The nanobody covers a largely hydrophobic strand surface of its target, along with a neighbouring helix and the chain's two ends. The target is a Methylobacterium protein annotated as neuroendocrine-specific golgi family protein P55 (NESP55), possibly a single domain of it. All structures and binding effects here come from computation, not experiment.

Target sequence: MRMFVVTFHKQVSDDTGHERRALQHQVVVPAPSSESAITAGQTLFCEANGLVDWRLRADACDAAEVQEELT

Starting nanobody: QVQLQESGGGLVQAGGSLRLSCAASGTISGNSLRGWYRQAPGKERELVASIASYSYTDYADSVKGRFTISRDNAKNTVYLQMNSLKPEDTAVYYCAVHEIPGLGSYRIRTYWGQGTQVTVSS

Co-folded model of the target and the binder:
Amino acid sequence: MRMFVVTFHKQVSDDTGHERRALQHQVVVPAPSSESAITAGQTLFCEANGLVDWRLRADACDAAEVQEELT
Amino acid sequence: QVQLQESGGGLVQAGGSLRLSCAASGTISGNSLRGWYRQAPGKERELVASIASYSYTDYADSVKGRFTISRDNAKNTVYLQMNSLKPEDTAVYYCAVHEIPGLGSYRIRTYWGQGTQVTVSS
Repeated sequence: MRMFVVTFHKQVSDDTGHERRALQHQVVVPAPSSESAITAGQTLFCEANGLVDWRLRADACDAAEVQEELT
Repeated sequence: QVQLQESGGGLVQAGGSLRLSCAASGTISGNSLRGWYRQAPGKERELVASIASYSYTDYADSVKGRFTISRDNAKNTVYLQMNSLKPEDTAVYYCAVHEIPGLGSYRIRTYWGQGTQVTVSS
């Protein structure tokens, strides 16, 4: 099973007008590919926040494949 | 630290049903992936079913249509409903939690239960 961490970011401004990317959310999903993981992560993000579109709360998302850690 | 305790295993006749429970102690993030694995003698541990923090589920082909994973967030518990059991389902069943150890991490940490035996007689 391939697992991915899907991460959501939003561009925000500070009090001096400088913009930065703020991490909004992360989720672990099983998926056959990074493309599928992004789609699953977006669905989960929307369900968790009651949204019809993930872009209402974030500007970007990415997926990173992780290996299952042996403990 | 998260501790996991499986229950509900036992001996059942082929065609029967069992419901496994996995109670967790400690705090589990809402972003975690929870799953059931099984290991039969002489075989490697295999994923049976998983459920993401928001009810996204996945199943091994061998159990699709027979097994259902679910969760009860108030009890911090995940269930595996196993119907139409076959002798081939005989194994030790383990629950697991896969979590992101800190915000911004691209790693996962996995916690395992001690396992519960399921035996399906013909």

Numbering runs sequentially along each chain, with no antibody scheme. At the start, CDR1 lies along target Q26 to P30, CDR2 meets the helix at target A40 and L44, and CDR3 spreads over target M3, V5, V28 and V66. Substitutions are always in the binder, and each variant is built on and compared with the best design so far.

## Variant 1: L33S

L33S underperforms in silico. In CDR1, leucine rests on target M3, V28 and P30. The serine variant cannot be placed reliably, perhaps because a small polar side chain leaves this greasy patch poorly covered.

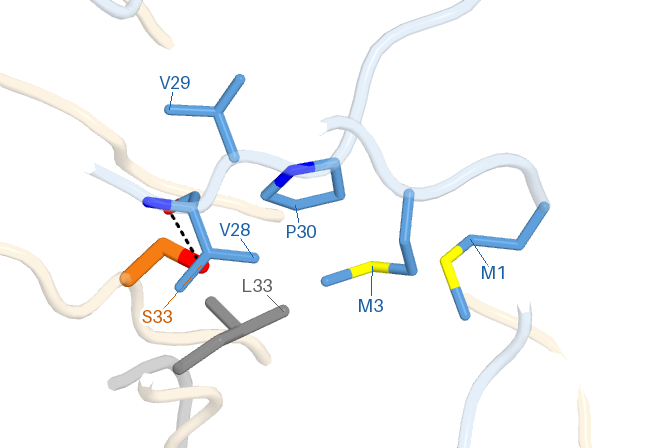
L33S near target M3, V28 and P30, with the old side chain gray, the new one orange and target residues blue. Each close-up shows one of several predicted models, with close polar atoms joined by dashes; some don't hold up in repeat predictions, and the text doesn't count them.

## Variant 2: Y106T/T110S

Y106T/T110S, both in CDR3, is predicted to be tolerated, with no real gain, and is not kept. Threonine 106 retains target A64 but loses tyrosine's contact with target T7 and hydrogen bond to target D62. Serine 110 gains a hydrogen bond to target E69, which may compensate.

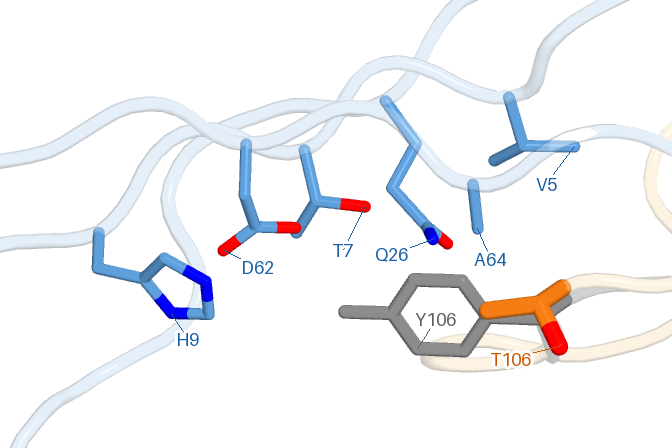
Y106T beside target T7, D62 and A64.

## Variant 3: N31Q/S105H/I108S

N31Q/S105H/I108S is a poorer predicted binder, with an uncertain binding geometry. Originally, N31 and the S105 backbone hydrogen-bond to target Q26, while I108 covers target M3, V28 and V66. Losing that hydrophobic cover is one plausible cause.

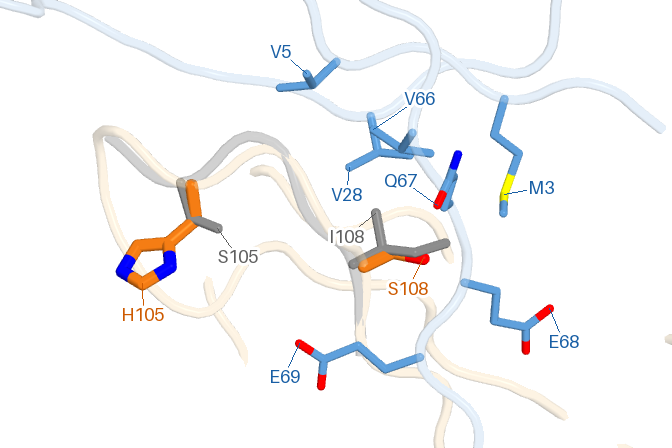
I108S and S105H, with target M3, V28 and V66.

## Variant 4: Y54N/G104Y

Y54N/G104Y is predicted to bind more weakly. Y54 in CDR2 only grazes target E47, and the G104 backbone hydrogen-bonds to target Q26. Replacing glycine may restrict CDR3, but no dependable complex emerges to show which substitution matters.

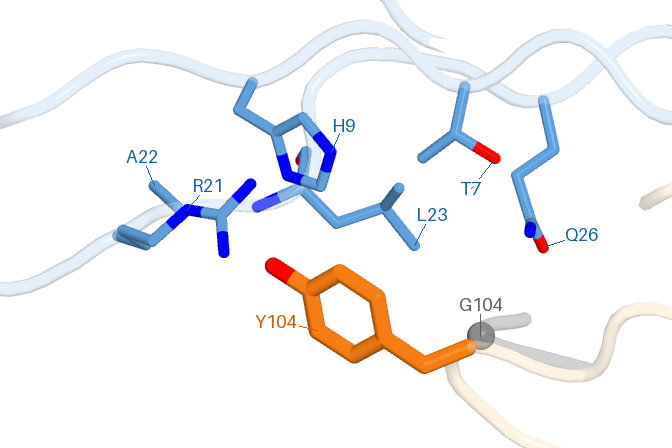
G104Y near target H9, L23 and Q26.

## Variant 5: I108A

I108A alone is predicted to be damaging, and the binder's placement becomes uncertain. Alanine is nonpolar but probably too short to replace isoleucine against target M3, V28 and V66.

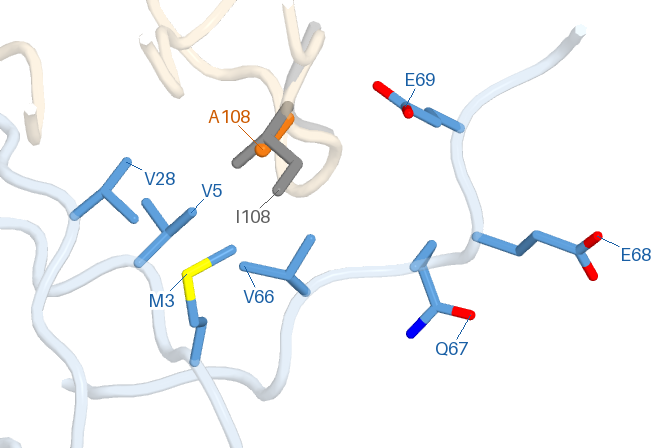
I108A facing target M3, V28 and V66.

## Variant 6: P101A

P101A outperforms in silico and is carried forward. Neither residue holds a steady target contact at this CDR3 position, though binder N31 newly touches target V27. Removing proline's backbone constraint may let the loops settle better.

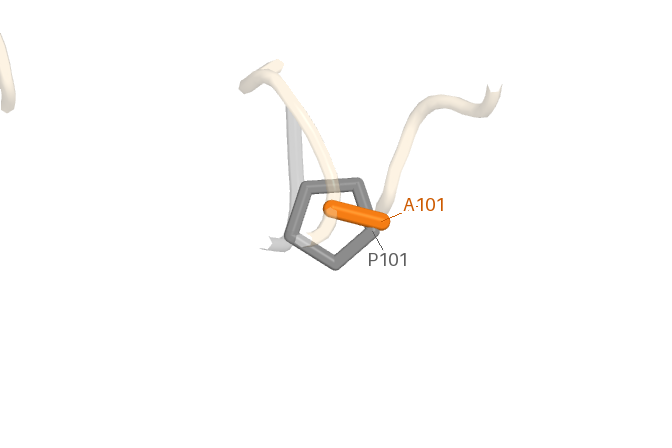
P101A, with no target residue close enough to be drawn.

## Variant 7: A52F/S53K/I100Y

A52F/S53K/I100Y is predicted to bind far more weakly, with no trustworthy arrangement of the complex. Beforehand, A52 touches target L44, S53 hydrogen-bonds to target E47, and I100 lies across target V5 and Q26 to V28. All the replacements are larger, so crowding is plausible.

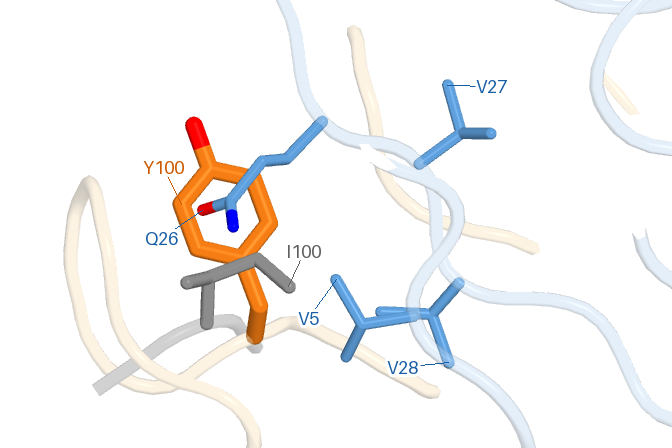
I100Y beside target V5, Q26, V27 and V28.

## Variant 8: N31D/I108Y/T110P

N31D/I108Y/T110P underperforms badly in silico, and its placement is doubtful. Aspartate lacks the side-chain hydrogen-bond donor that N31 can offer the target Q26 backbone. Tyrosine may fit target V28 and V66 poorly, and proline constrains a position with no steady contact. The effects cannot be separated.

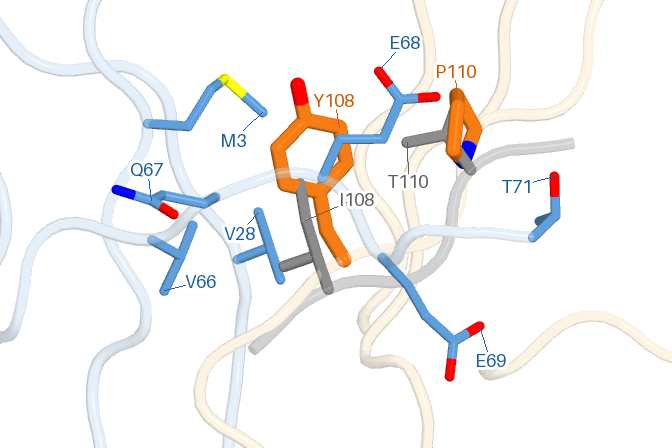
I108Y and T110P near target V28, V66, E68 and E69.

## Variant 9: L103N/T110S

L103N/T110S is a better predicted binder, and both substitutions are kept. Asparagine 103 only brushes target L23, where leucine sat firmly, and binder Y56 loses target P30. Serine 110 hydrogen-bonds to target E68, where threonine had no steady partner. That bond may help, although T110S brought no net gain alongside Y106T.

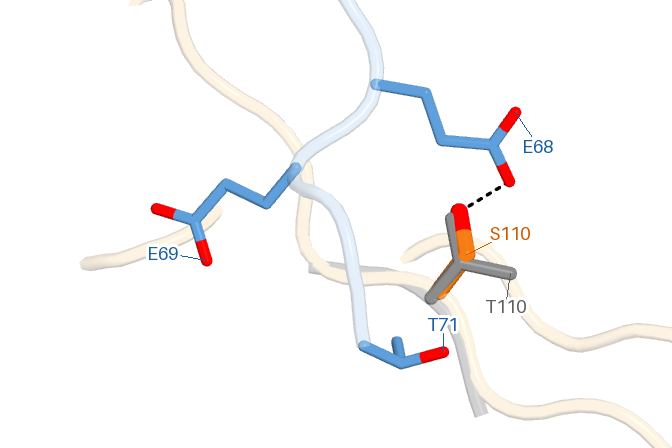
T110S beside target E68, E69 and T71.

## Variant 10: Y54F/S110P

Y54F/S110P is predicted to be damaging. Phenylalanine loses tyrosine's contacts, now with target E47 and A48. Proline has neither a hydroxyl nor a backbone NH, and the bond to target E68 disappears, as does binder R109's salt bridge to target E69. Either region could be responsible.

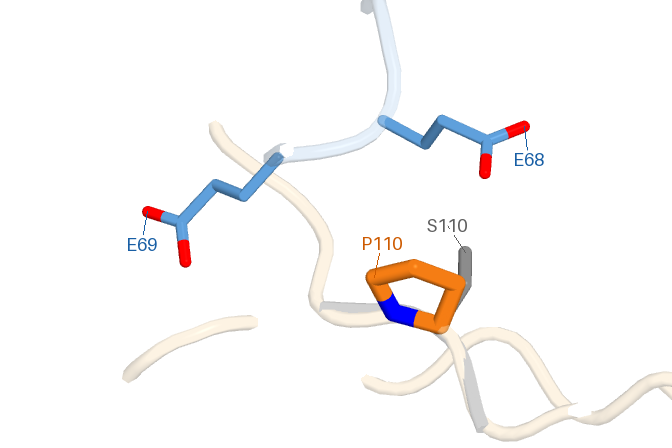
S110P next to target E68 and E69.

## Variant 11: L33I/Y54E/D58F

L33I/Y54E/D58F underperforms in silico. Isoleucine keeps target V28 and P30 but loses M3. Glutamate 54 makes no steady contact, possibly repelled by target E47, and binder N31 loses its backbone bond to target V28. Phenylalanine 58 settles against target M1 and P30, evidently without making up the difference.

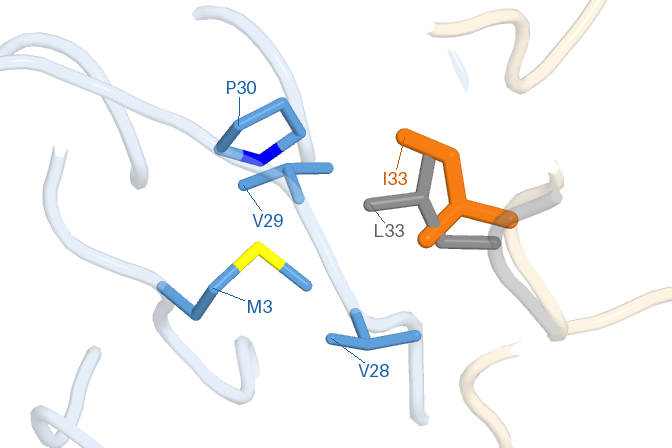
L33I beside target M3, V28 and P30.

## Variant 12: D58N/Y106T

D58N/Y106T is predicted to bind more tightly and becomes the best design so far. In CDR2, asparagine rests against target P30, which aspartate only skimmed, and a neutral amide should be easier to bury there. Threonine keeps target A64 while giving up V5, T7 and D62, so tyrosine's wider reach appears dispensable.

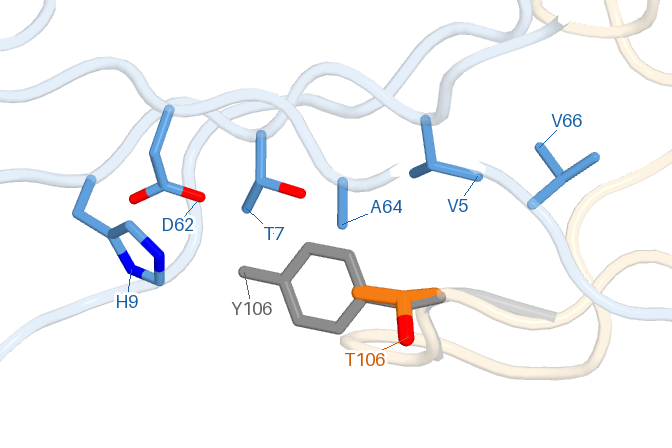
Y106T with target V5, T7, D62 and A64.

## Variant 13: L33S

On this background, L33S is a poorer predicted binder. Serine still touches target V28 and P30, with less nonpolar surface than leucine. Binder N58 trades its packing against target P30 for a hydrogen bond to that residue's backbone. In CDR3, A101 loses target E69 and R107 loses its bond to the target E68 backbone, suggesting a wider shift.

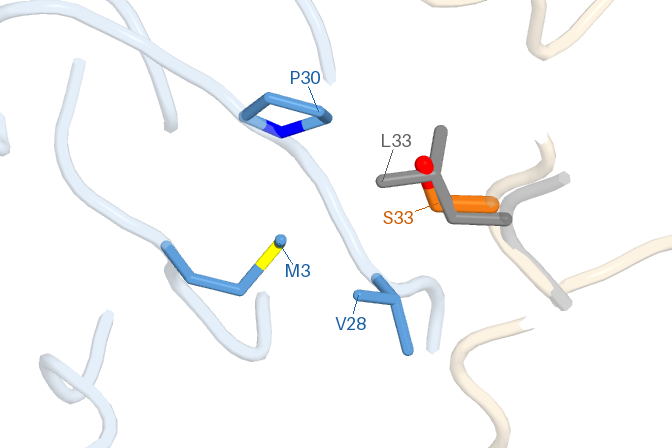
L33S near target M3, V28 and P30.

## Variant 14: I108P/S110T

I108P/S110T is predicted to be severely damaging, and the binder sits differently. I108 had touched target V28, V66 and E68 and paired its backbone with target Q67 and E69. Proline, which cannot donate a backbone hydrogen bond, reaches only target A64. Threonine 110 loses serine's bonds to target E68.

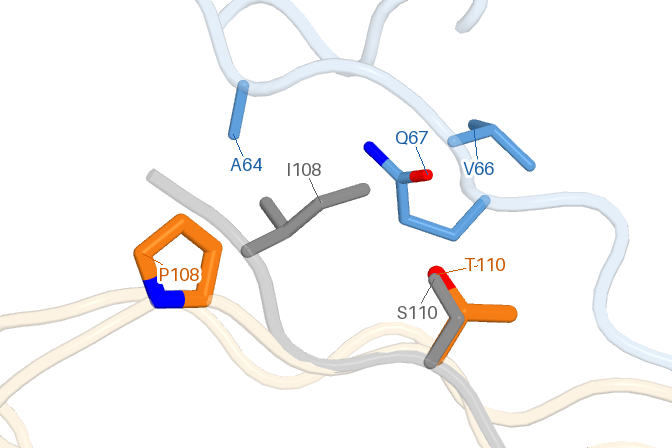
I108P and S110T near target A64, V66 and Q67, with the old binder laid onto the new pose.

## Variant 15: L33S/S50A/G102A

L33S/S50A/G102A is predicted to be advantageous, and all three are carried forward. Serine 33 now touches target M3 and V28 and hydrogen-bonds to the V28 backbone. Alanine 50 rests on target P30, which its serine predecessor only grazed, while position 102 stays marginal to target Q26.

CDR2 also adjusts: Y54 gains target L44 and E47, A52 leaves target L44, and S53 and S55 lose their bonds to target E47. Since L33S alone underperformed twice, its companions probably matter, perhaps with A50 taking over leucine's cover of target P30.

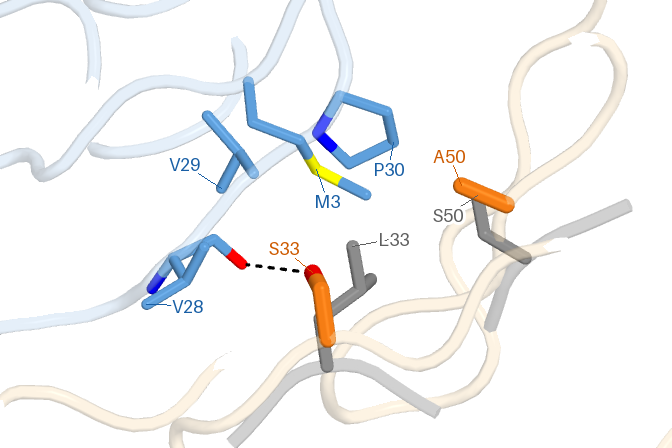
L33S and S50A around target M3, V28 and P30.

## Variant 16: Y56T/G104Y

Y56T/G104Y is a much poorer predicted binder. Tyrosine 104 keeps the backbone bond to target Q26, touches target H9 and L23, and hydrogen-bonds to the target backbone from R21 to L23. However, threonine 56 retains only target L44, losing P30 and A40, and binder S33 loses its bond to target V28. Removing the ring between strand and helix may outweigh the gains, though G104Y was also part of an earlier setback.

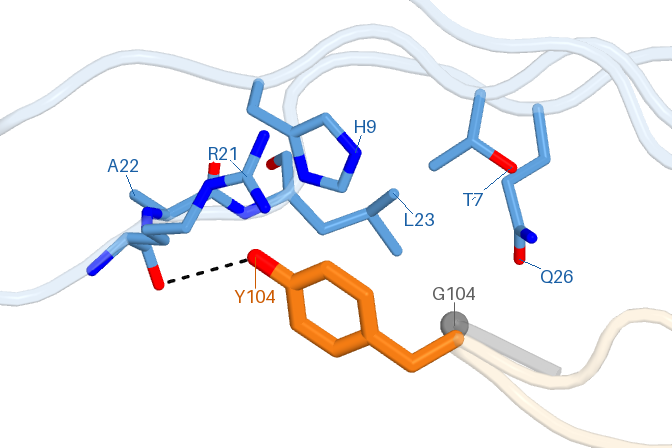
G104Y beside target H9, R21, A22, L23 and Q26.

## Variant 17: S32D/S53R

S32D/S53R is predicted to bind much more weakly. S32 lightly touched target V28, and S53 target V27 and L44, but neither replacement finds a steady partner. Binder N31 loses packing against target Q26, and Y54 against target E47. Charges probably suit this nonpolar border poorly.

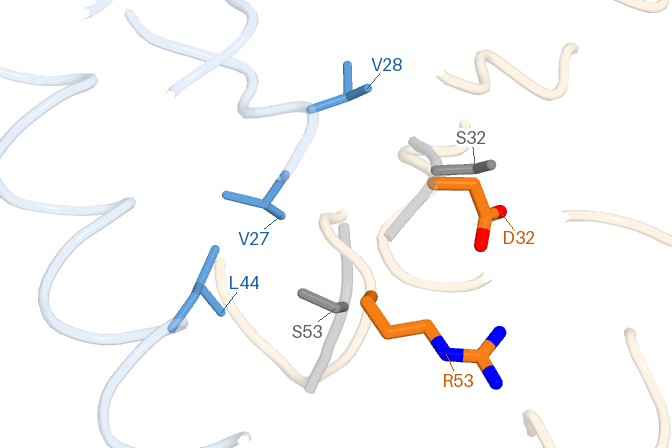
S53R and S32D near target V27, V28 and L44.

## Variant 18: S53G/Y54I

S53G/Y54I underperforms in silico. Glycine remains peripheral. Isoleucine touches target E47 and bonds to it through its own backbone, but lacks tyrosine's reach to target L44 and A48. Binder S33 loses target M3 and its bond to target V28, apparently outweighing gains at binder A52 and Y56.

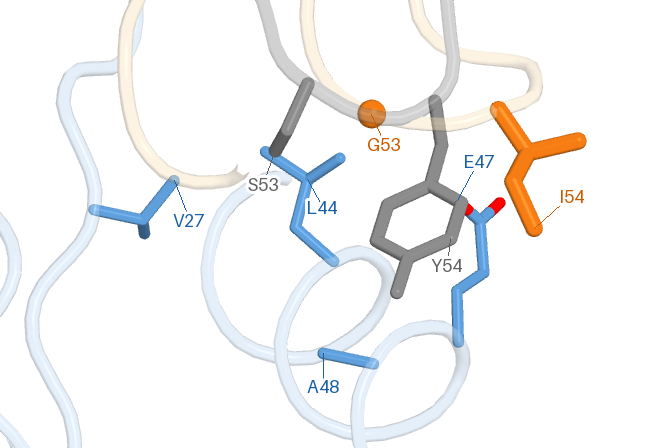
Y54I and S53G beside target L44, E47 and A48.

## Variant 19: N31F/I100L/S110N

N31F/I100L/S110N is predicted to be strongly damaging. Phenylalanine touches target H25 and V27 and keeps the backbone pairing with V28, but loses the bond to target Q26. Leucine 100 retains target V5 and Q26 while missing V27 and V28. Asparagine 110 still bonds to target E68, though no longer through its backbone. Any of these losses could contribute.

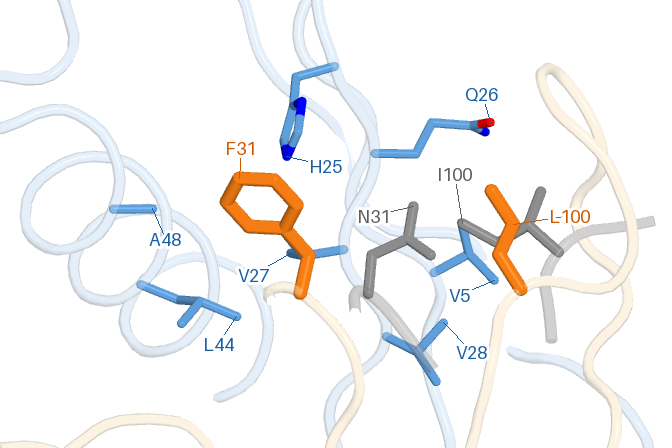
N31F and I100L with target V5, H25, Q26, V27 and V28.

## What the predictions favor

The best design overall is variant 15, carrying L33S/S50A/D58N/P101A/G102A/L103N/Y106T/T110S. It is predicted to bind far more tightly than the start, with a confidently modelled interface.

Final nanobody: QVQLQESGGGLVQAGGSLRLSCAASGTISGNSSRGWYRQAPGKERELVAAIASYSYTNYADSVKGRFTISRDNAKNTVYLQMNSLKPEDTAVYYCAVHEIAANGSTRIRSYWGQGTQVTVSS

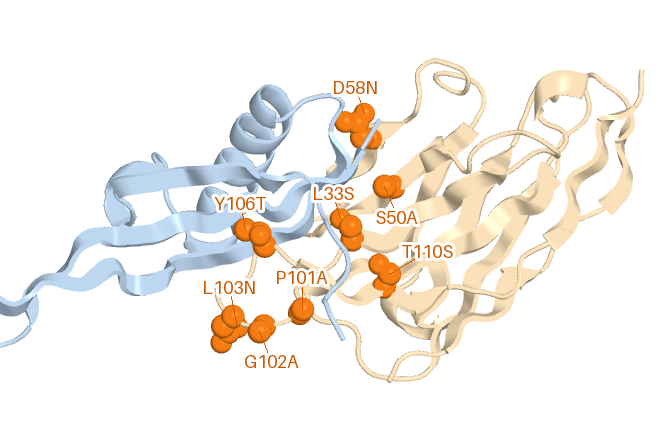
The final complex, with the target pale blue, the binder pale orange and side chains that differ from the start as orange spheres.

On the target's strands, the predictions favor branched hydrophobic side chains: I100 across target V5, V27 and V28, and I108 against nearby target V66. Binder L47 and H98 cover target M3. The strand edge takes hydrogen bonds, from N31 to the target Q26 and V28 backbone and from the binder backbone at 104 and 105 to target Q26. Serine at 33 adds to these, but is favored only in the company of A50 and A102.

Toward the helix, the favored design keeps tyrosines, with Y54 on target L44, E47 and A48, and Y56 bridging target P30, A40 and L44. Small or neutral residues, A50 and N58, flank target P30.

The target's acidic tail, Q67 to L70, is met by backbone pairing at binder 108, contacts from R107, a salt bridge from R109 and hydrogen bonds from S110. Alanine is preferred to proline at 101.

The predictions argue against shrinking I108. More tentatively, since these substitutions came in combinations, they disfavor proline at 108 or 110, charges at 31, 32 or 53, bulk at 52 or 104, and replacing N31, Y54, Y56 or I100.